# Side-chain recognition between a minibinder and a bacterial response regulator

The target, a bacterial response regulator: MKRVLMIDDEKEFCMVVKQNLEMKGDYRVDIATDGKSGIAAALHHKPDLILLDIIMPGMGGFDVLRELKNKRETTSIPVIMLTAVGSEEAKEKALGLYDEDYVVKPVLLSDLDAKIRTVLSRRF

The starting minibinder, 88 residues long: MPKSFIVKDLDAIKALVKEKLGAKYADQPIKETVDEAAPFTKYSQSAPADPDEPDIADNPNGYTANFFVGKLDDGSFRILALQLKPNN

Computed backbone of the complex, before any changes:
């Protein structure tokens, strides 16, 4: 069973993703609804993968990503960034700064599941 | 940039389905599923198996396109996620 941490302030979206990923029993999904609690949850749960929304009130996703990459305990945890349609410039800038995977909102859940499996398969 | 994708009505949802998943789903009847425990509403459009699809042997009963939405009090919808699920 793999642990996924979802950092996203849209609680309804988090619940849809959690329900979908946990349905077959392959994943446990924990939810953090802001950047600071997300970083704390990453340190506490030590997830196998993080889903990270780019646009959140207060501490945004790129600030969270920077914090995670700067801490020894979390720097190796793979991150999938969630981005909105029409933010192509932000997506291109993020890809240039960090070599992270992206999924575009509104999310097609099969694409998200496939991306998660691909990213996790890069371990070993 | 808007954080959530908001659309005015079910016709806009059908247009999104056509763009993302194709006309064979968008032309199907919409079924609503309400679970009082869930913070979202599911809409579904099911298509039968297409004999010309490359995965027909693996999915002989076709697919259902699911849309997870939040209903807003002005009658519009916040689109949360889309799903293409094999029919059982």
């Amino acid at each position: 069973m793999k642990r996924v941490l979802m950092i996203d302030d849209e609680k309804e979206f988090c619940m849809v993703v959690k329900q979908n990923l946990e349905m077959k029993g392959d994943y446990r999904v924990d939810i953090a609804t802001d950047g600071k609690s997300g970083i704390a949850a990453a340190l506490h749960h030590k997830p196998d993968l993080i889903l990270l929304d780019i646009i959140m009130p207060g501490m945004g996703g790129f600030d969270v990503l920077r914090e995670l990459k700067n801490k020894r305990e979390t720097t190796s945890i793979p991150v999938i960034m969630l981005t909105a349609v029409g933010s192509e410039e932000a997506k291109e800038k993020a890809l240039g700064l960090y070599d992270e995977d992206y999924v575009v909102k509104p999310v097609l859940l099969s694409d998200l599941d496939a991306k998660i499996r691909t990213v996790l398969s890069r371990r070993f | 940039m808007p954080k959530s994708f908001i659309v005015k009505d079910l016709d806009a949802i059908k247009a999104l389905v056509k763009e993302k998943l194709g006309a064979k789903y968008a032309d199907q009847p919409i079924k609503e599923t309400v679970d009082e425990a869930a913070p979202f509403t599911k809409y579904s459009q099911s298509a039968p198996a297409d004999p010309d699809e490359p995965d027909i042997a693996d999915n002989p009963n076709g697919y259902t396109a699911n849309f997870f939405v939040g209903k807003l009090d002005d009658g519009s919808f916040r689109i949360l996620a889309l799903q293409l699920k094999p029919n059982n």

The site on the target has an acidic patch around Asp9, Glu10 and Asp53, a helical face running from Glu12 through Met15 and Val16 to Gln19 and Asn20, and a nonpolar stretch from Pro106 to Leu109. The binder meets these mainly with its N-terminal loop and its strands. All structures and changes in binding described here are computed, and none is measured. Each trial mutates the baseline, the best design up to that point.

## Trial 1: Leu82Phe

With Leu82Phe, the binder is predicted to perform like the baseline. Leucine and phenylalanine at this position in strand 4 both rest against target Pro106 and Leu108, and both form backbone hydrogen bonds with target Val107 and Leu109. The ring reaches no new partner, and Leu82 stays.

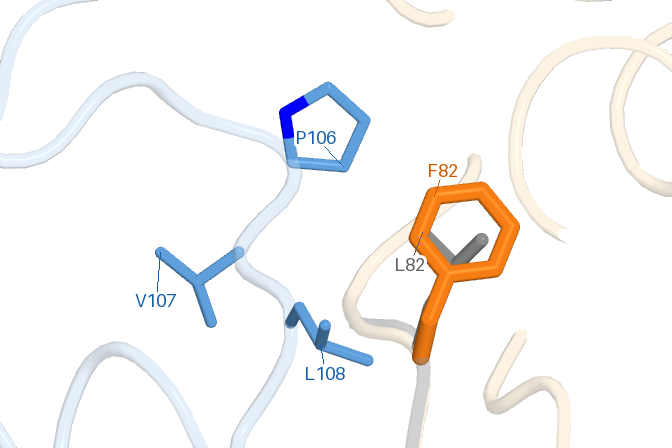
Leu82Phe, with the old side chain in gray, the new one in orange, and target Pro106, Val107 and Leu108 in blue. Each close-up shows one of several predicted models, with close polar atoms joined by dashes; the text counts only contacts that most of the models share.

## Trial 2: Pro39Gly

Pro39Gly tightens the binder's predicted hold on the target. In strand 2, proline lies against target Glu12 and Met15, whereas glycine only grazes Glu12. Nearby, however, binder Asp35 gains a hydrogen bond to target Gln19, and binder Ala38 settles on target Met15. Removing the rigid ring may let this segment fit the helix better. Gly39 is carried forward.

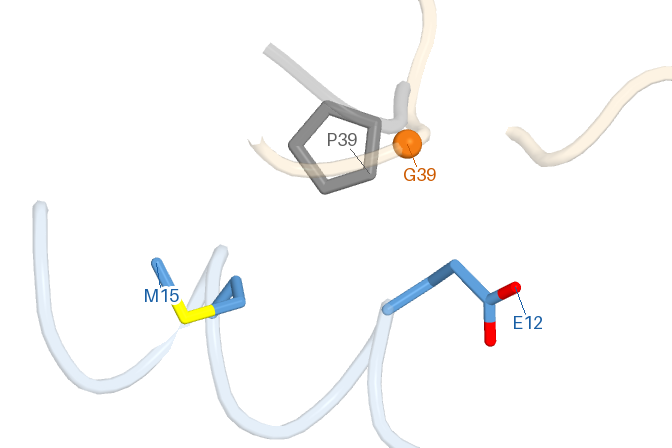
Pro39Gly beside target Glu12 and Met15.

## Trial 3: Gly70Lys

The expected effect of Gly70Lys on affinity is beneficial. Glycine in strand 3 has no lasting contact with the target, while lysine lies along target Glu12 and forms a salt bridge with it. The gain probably comes from a side chain long enough to bring a positive charge to that carboxylate. Lys70 joins the baseline.

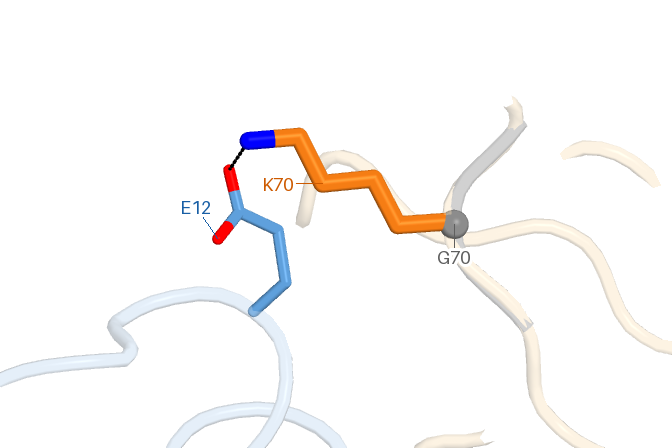
Gly70Lys beside target Glu12.

## Trial 4: Arg78Lys

Arg78Lys appears to have no effect on modelled binding. Either residue forms a salt bridge from strand 4 to target Glu10, which suggests that an amine serves as well here as a guanidinium group. Arg78 is retained.

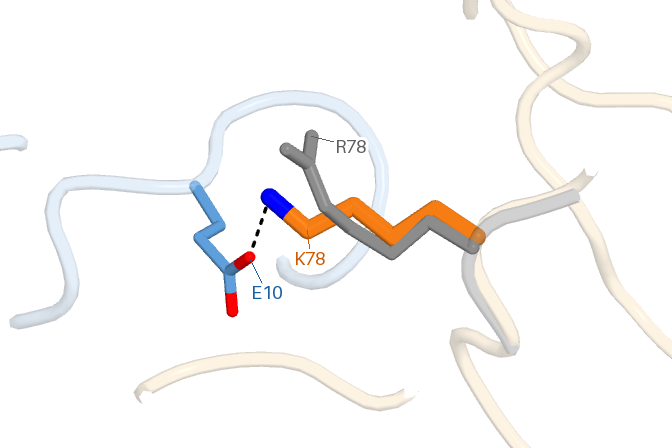
Arg78Lys beside target Glu10.

## Trial 5: Gln83Leu

For the Gln83Leu variant, predicted affinity falls relative to the baseline. Both side chains reach from strand 4 to target Leu109, so the contacts do not explain the loss. Glutamine's hydrogen bond to target Asn20 in the starting design hints at a partly polar setting, although the current baseline lacks that bond. Gln83 stays.

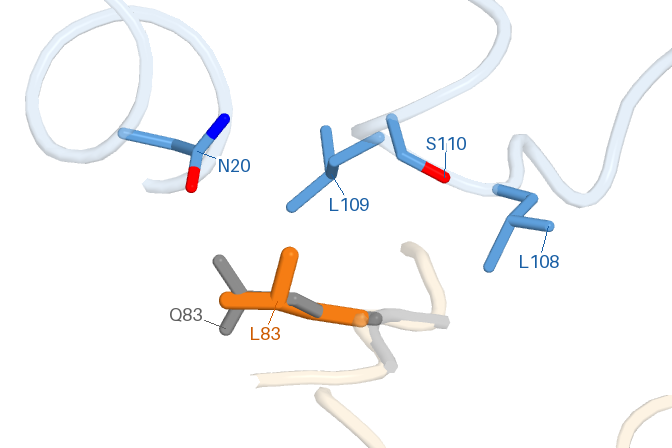
Gln83Leu with target Asn20, Leu108, Leu109 and Ser110.

## Trial 6: Met1Pro/Phe5Leu/Leu84Glu

With Met1Pro/Phe5Leu/Leu84Glu, the binder is predicted to outperform the baseline. In the N-terminal loop, Pro1 brushes target Ile55, as methionine does, and also target Ser87, while Leu5 takes over phenylalanine's contact with target Pro106. Position 84 in strand 4 remains at the fringe of target Leu108. These small differences offer no clear cause, and no single mutation can be credited. All three are carried forward.

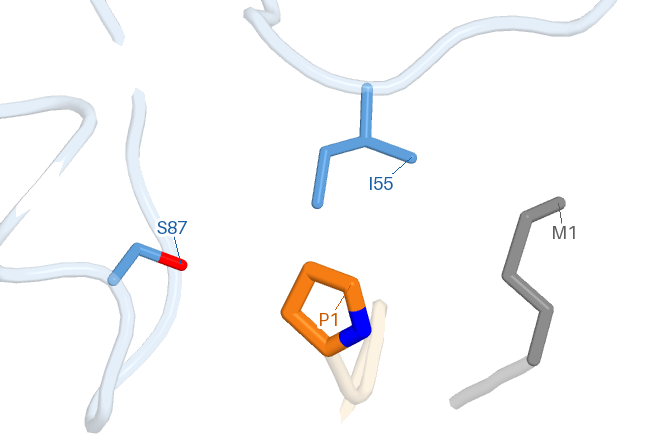
Met1Pro near target Ile55 and Ser87, with the old binder laid onto the new pose.

## Trial 7: Gly39Ser/Phe40Tyr/Gln83Met

Gly39Ser/Phe40Tyr/Gln83Met loosens the modelled hold on the target. Ser39, like glycine, hardly reaches target Glu12. Next to it, Tyr40 keeps phenylalanine's contacts with target Val16 and Gln19 and adds a hydrogen bond to Gln19, but loses target Met15. Met83 touches target Asn20 as well as Leu109, and binder Leu21 gains contact with target Leu108.

Added contacts therefore need not mean a better design. Losing the amide at position 83 could contribute, in keeping with Gln83Leu, but this trial does not separate the mutations. The baseline stands.

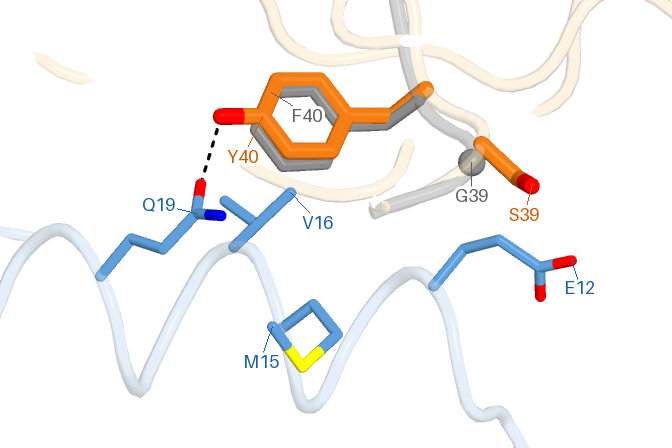
Phe40Tyr and Gly39Ser with target Glu12, Met15, Val16 and Gln19.

## Trial 8: Arg78Lys

No effect on affinity is expected from Arg78Lys in the current baseline. Arginine now only skims target Glu10, and lysine makes a salt bridge with it. The pairing may be worth little because water competes for both charges. Arg78 stays.

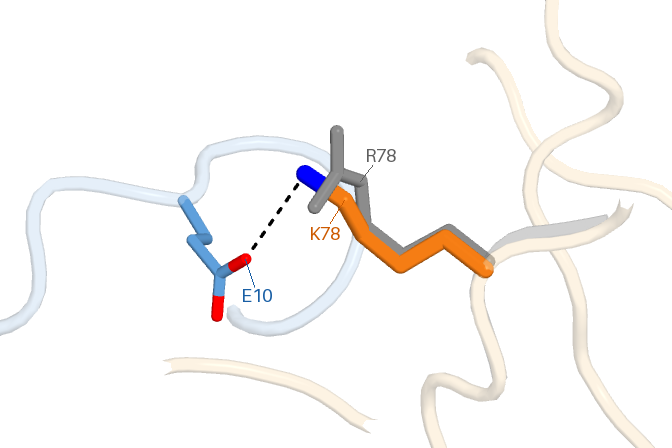
Arg78Lys with target Glu10.

## Trial 9: Ser4His/Arg78His/Leu80Asn

Ser4His/Arg78His/Leu80Asn appears to impair modelled binding severely. Both histidines make fuller contact with target Glu10 than the residues they replace, and His4, in the loop, also hydrogen-bonds to it and meets target Lys105. In strand 4, Leu80 covers target Glu12 and Phe13, whereas asparagine keeps only Phe13. Binder Phe40 also loses target Met15.

Placing a polar amide against an aromatic surface is a plausible cost, as is losing arginine's charge near an acidic patch, but neither is tested alone. None of the three is kept.

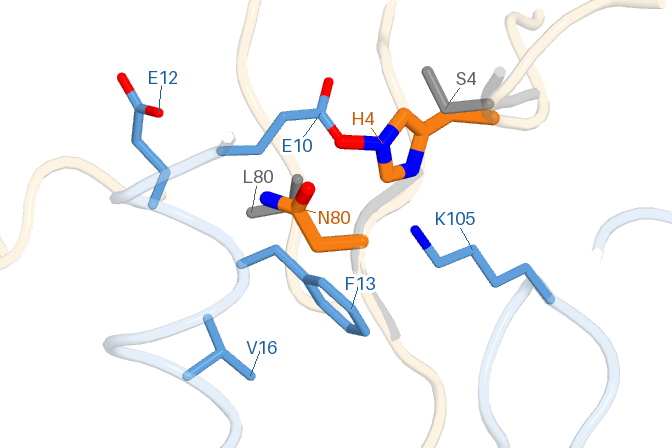
Leu80Asn and Ser4His with target Glu10, Glu12, Phe13, Val16 and Lys105.

## Trial 10: Lys3Val

For the Lys3Val variant, computed affinity stays level. From the N-terminal loop, Lys3 forms salt bridges with target Asp9 and Asp53, leans on target Glu10 and hydrogen-bonds to the backbone of target Ile55. Valine gives up all of this, while binder Leu5 picks up target Lys105. The cost of stripping water from the charged groups may offset much of what lysine gains. Lys3 remains.

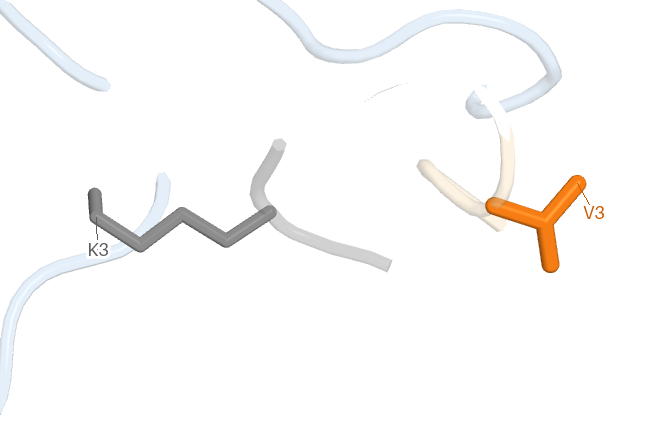
Lys3Val, with the old binder laid onto the new pose and no target residue near enough to draw.

## Trial 11: Leu82Ala

With Leu82Ala, the binder is predicted to match the baseline. Alanine loses the packing against target Pro106 and Leu108 but preserves the backbone hydrogen bonds to target Val107 and Leu109. This suggests that the position works mainly through its main chain. Leu82 is retained.

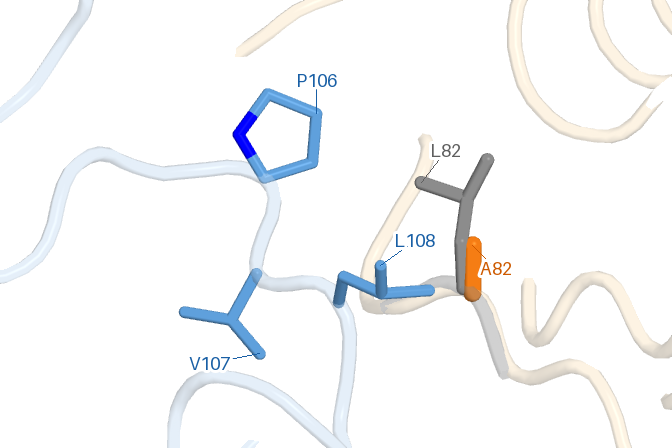
Leu82Ala with target Pro106, Val107 and Leu108.

## Trial 12: Phe40Tyr

Phe40Tyr leaves the predicted hold as it was. The ring stays on target Val16 and Gln19, trading contact with target Met15 for a hydrogen bond to Gln19. Since this trade is neutral alone, the loss in trial 7 more likely comes from Gly39Ser, Gln83Met or the combination of mutations. Phe40 stays.

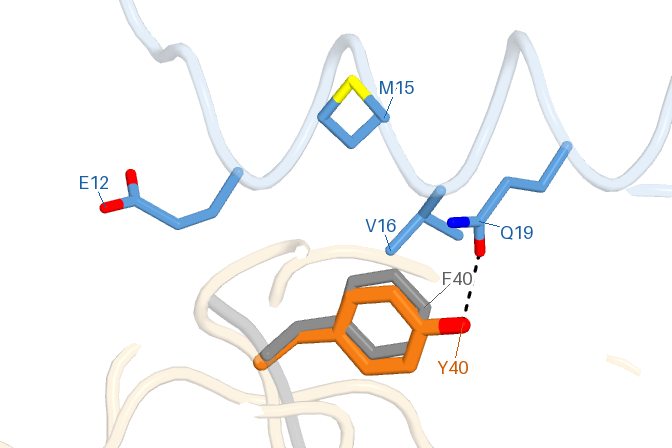
Phe40Tyr with target Glu12, Met15, Val16 and Gln19.

## Trial 13: Phe68Lys

The computed effect of Phe68Lys on affinity is detrimental. Phenylalanine in strand 3 spans target Val16 and Leu109, but lysine reaches only Val16. Elsewhere, binder Phe40 loses target Met15, binder Leu80 gains target Val16, and binder Gln83 hydrogen-bonds to target Asn20. A flexible, charged chain probably covers this hydrophobic surface less well than a broad ring. Phe68 is kept.

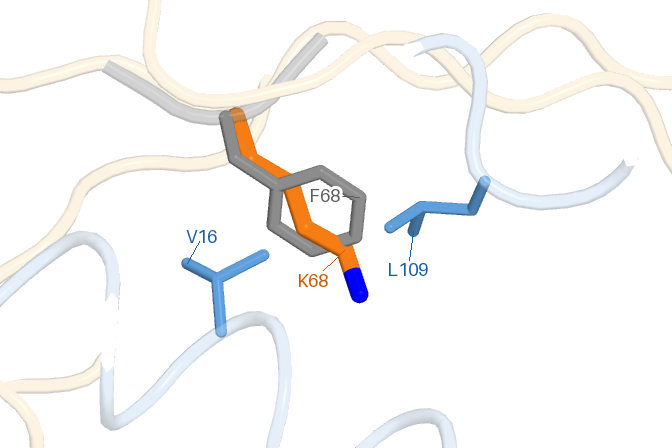
Phe68Lys with target Val16 and Leu109.

## Trial 14: Pro2Asn/Ala81Met/Leu82Val

Pro2Asn/Ala81Met/Leu82Val appears to weaken predicted binding. Asn2 loses proline's faint contact with target Ala84 and Val85. Val82 keeps the backbone bonds and target Leu108 but leaves target Pro106. In strand 4, Ala81 touches only target Leu109, while methionine also reaches target Val16, Val17, Asn20 and Val107.

Meanwhile, binder Lys3, Phe40 and Phe68 lose their packing against target Glu10, Met15 and Leu109, respectively. The bulkier methionine may wedge the surfaces apart, though its effect is not isolated. The baseline is unchanged.

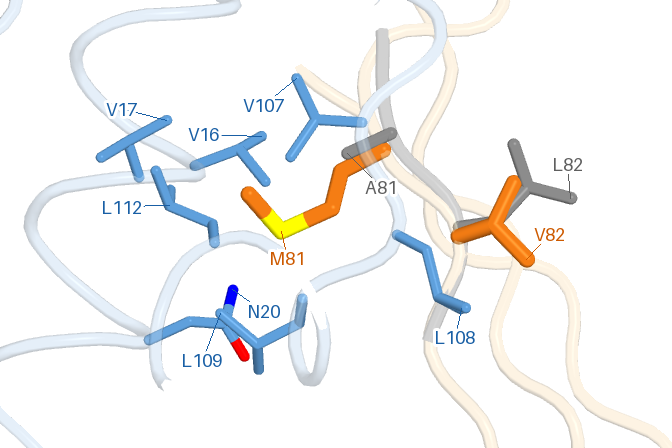
Ala81Met and Leu82Val with target residues including Val16, Asn20, Val107, Leu108 and Leu109.

## Trial 15: Phe67Ala

For the Phe67Ala variant, predicted affinity rises. Neither residue at this strand 3 position makes a persistent contact with the target, so the contacts leave the gain unexplained. An indirect effect on how the strand sits is possible. Ala67 enters the baseline.

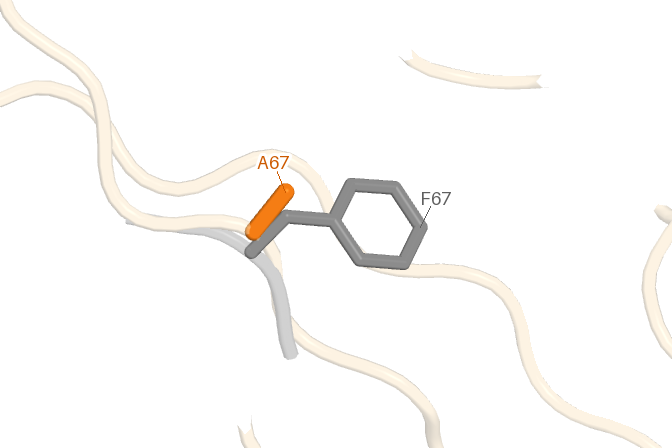
Phe67Ala, with no target residue near enough to draw.

## Trial 16: Leu82Trp

With Leu82Trp, the binder is expected to perform like the baseline. Leucine now contributes only its backbone bonds to target Val107 and Leu109. Tryptophan keeps these and adds packing against target Pro106 and Leu108, which again seems to count for little. Leu82 stays.

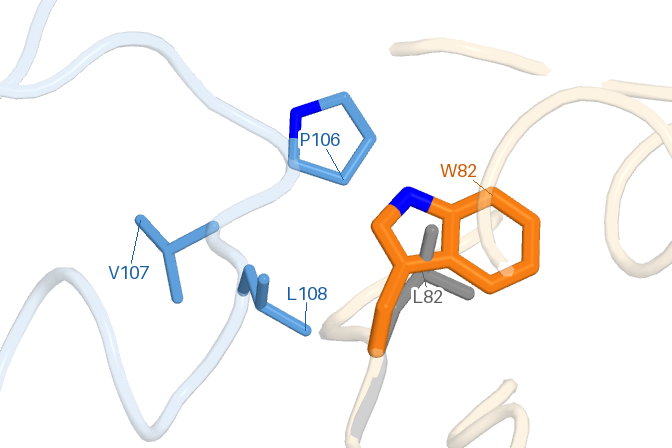
Leu82Trp with target Pro106, Val107 and Leu108.

## Trial 17: Lys3Met/Leu82Tyr/Glu84Ile

Lys3Met/Leu82Tyr/Glu84Ile leaves the modelled hold about the same. Met3 exchanges lysine's network in the acidic patch for a contact with target Ala84, and binder Ser4 loses its hydrogen bond to target Glu10. Tyr82 keeps the backbone bonds and covers target Pro106 and Leu108, while Ile84, like glutamate, only grazes Leu108. The result fits the tolerance already seen at binder positions 3 and 82, although opposing effects could cancel. None is adopted.

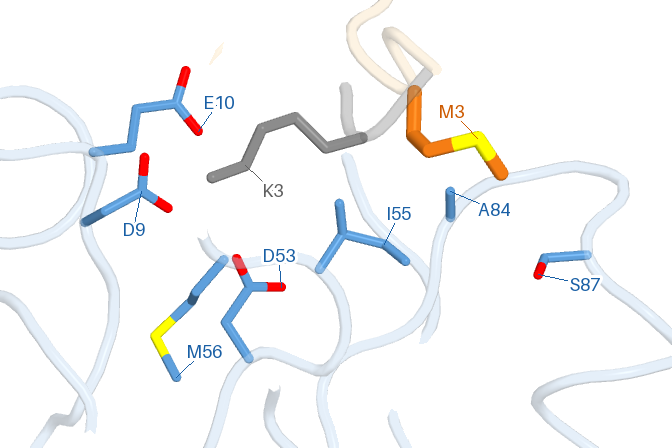
Lys3Met with target residues including Asp9, Glu10, Asp53, Ile55 and Ala84.

## Met1Pro/Phe5Leu/Pro39Gly/Phe67Ala/Gly70Lys/Leu84Glu

The best design of the series carries these six mutations. Its predicted binding is far better than that of the start, and its interface is modelled with confidence.

Its sequence: PPKSLIVKDLDAIKALVKEKLGAKYADQPIKETVDEAAGFTKYSQSAPADPDEPDIADNPNGYTANAFVKKLDDGSFRILALQEKPNN

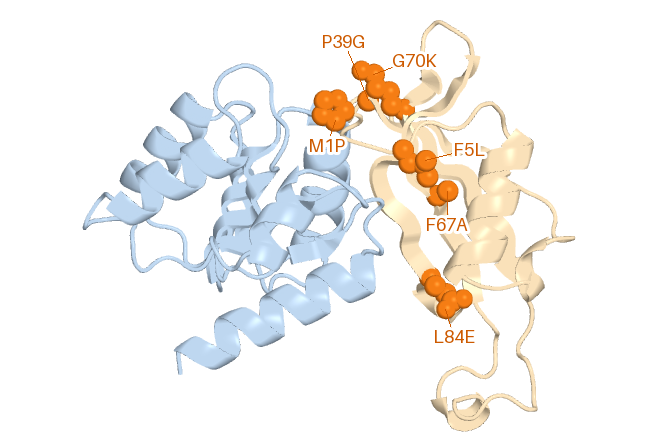
The whole complex, with the target in pale blue, the binder in pale orange and the side chains that differ from the start as orange spheres.

## What this target wants from a binder

The predictions favor a hydrophobic center with polar partners around it. Binder Phe68 spans target Val16 and Leu109, and either phenylalanine or tyrosine at binder position 40 covers target Val16 and Gln19. Around these, the binder does best with lysine at 70 to pair with target Glu12, glycine rather than proline at 39, and glutamine at 83. Alanine is preferred to phenylalanine at 67, and Pro1, Leu5 and Glu84 are supported only as a set.

Binder position 82 pairs its backbone with target Val107 and Leu109 and accepts side chains as different as alanine and tryptophan. The salt bridges of binder Lys3 appear dispensable, and position 78 takes arginine or lysine equally well.

The predictions disfavor lysine at binder position 68 and leucine at 83. Less certainly, since the evidence comes from combined mutations, they argue against making Leu80 polar or Ala81 bulky.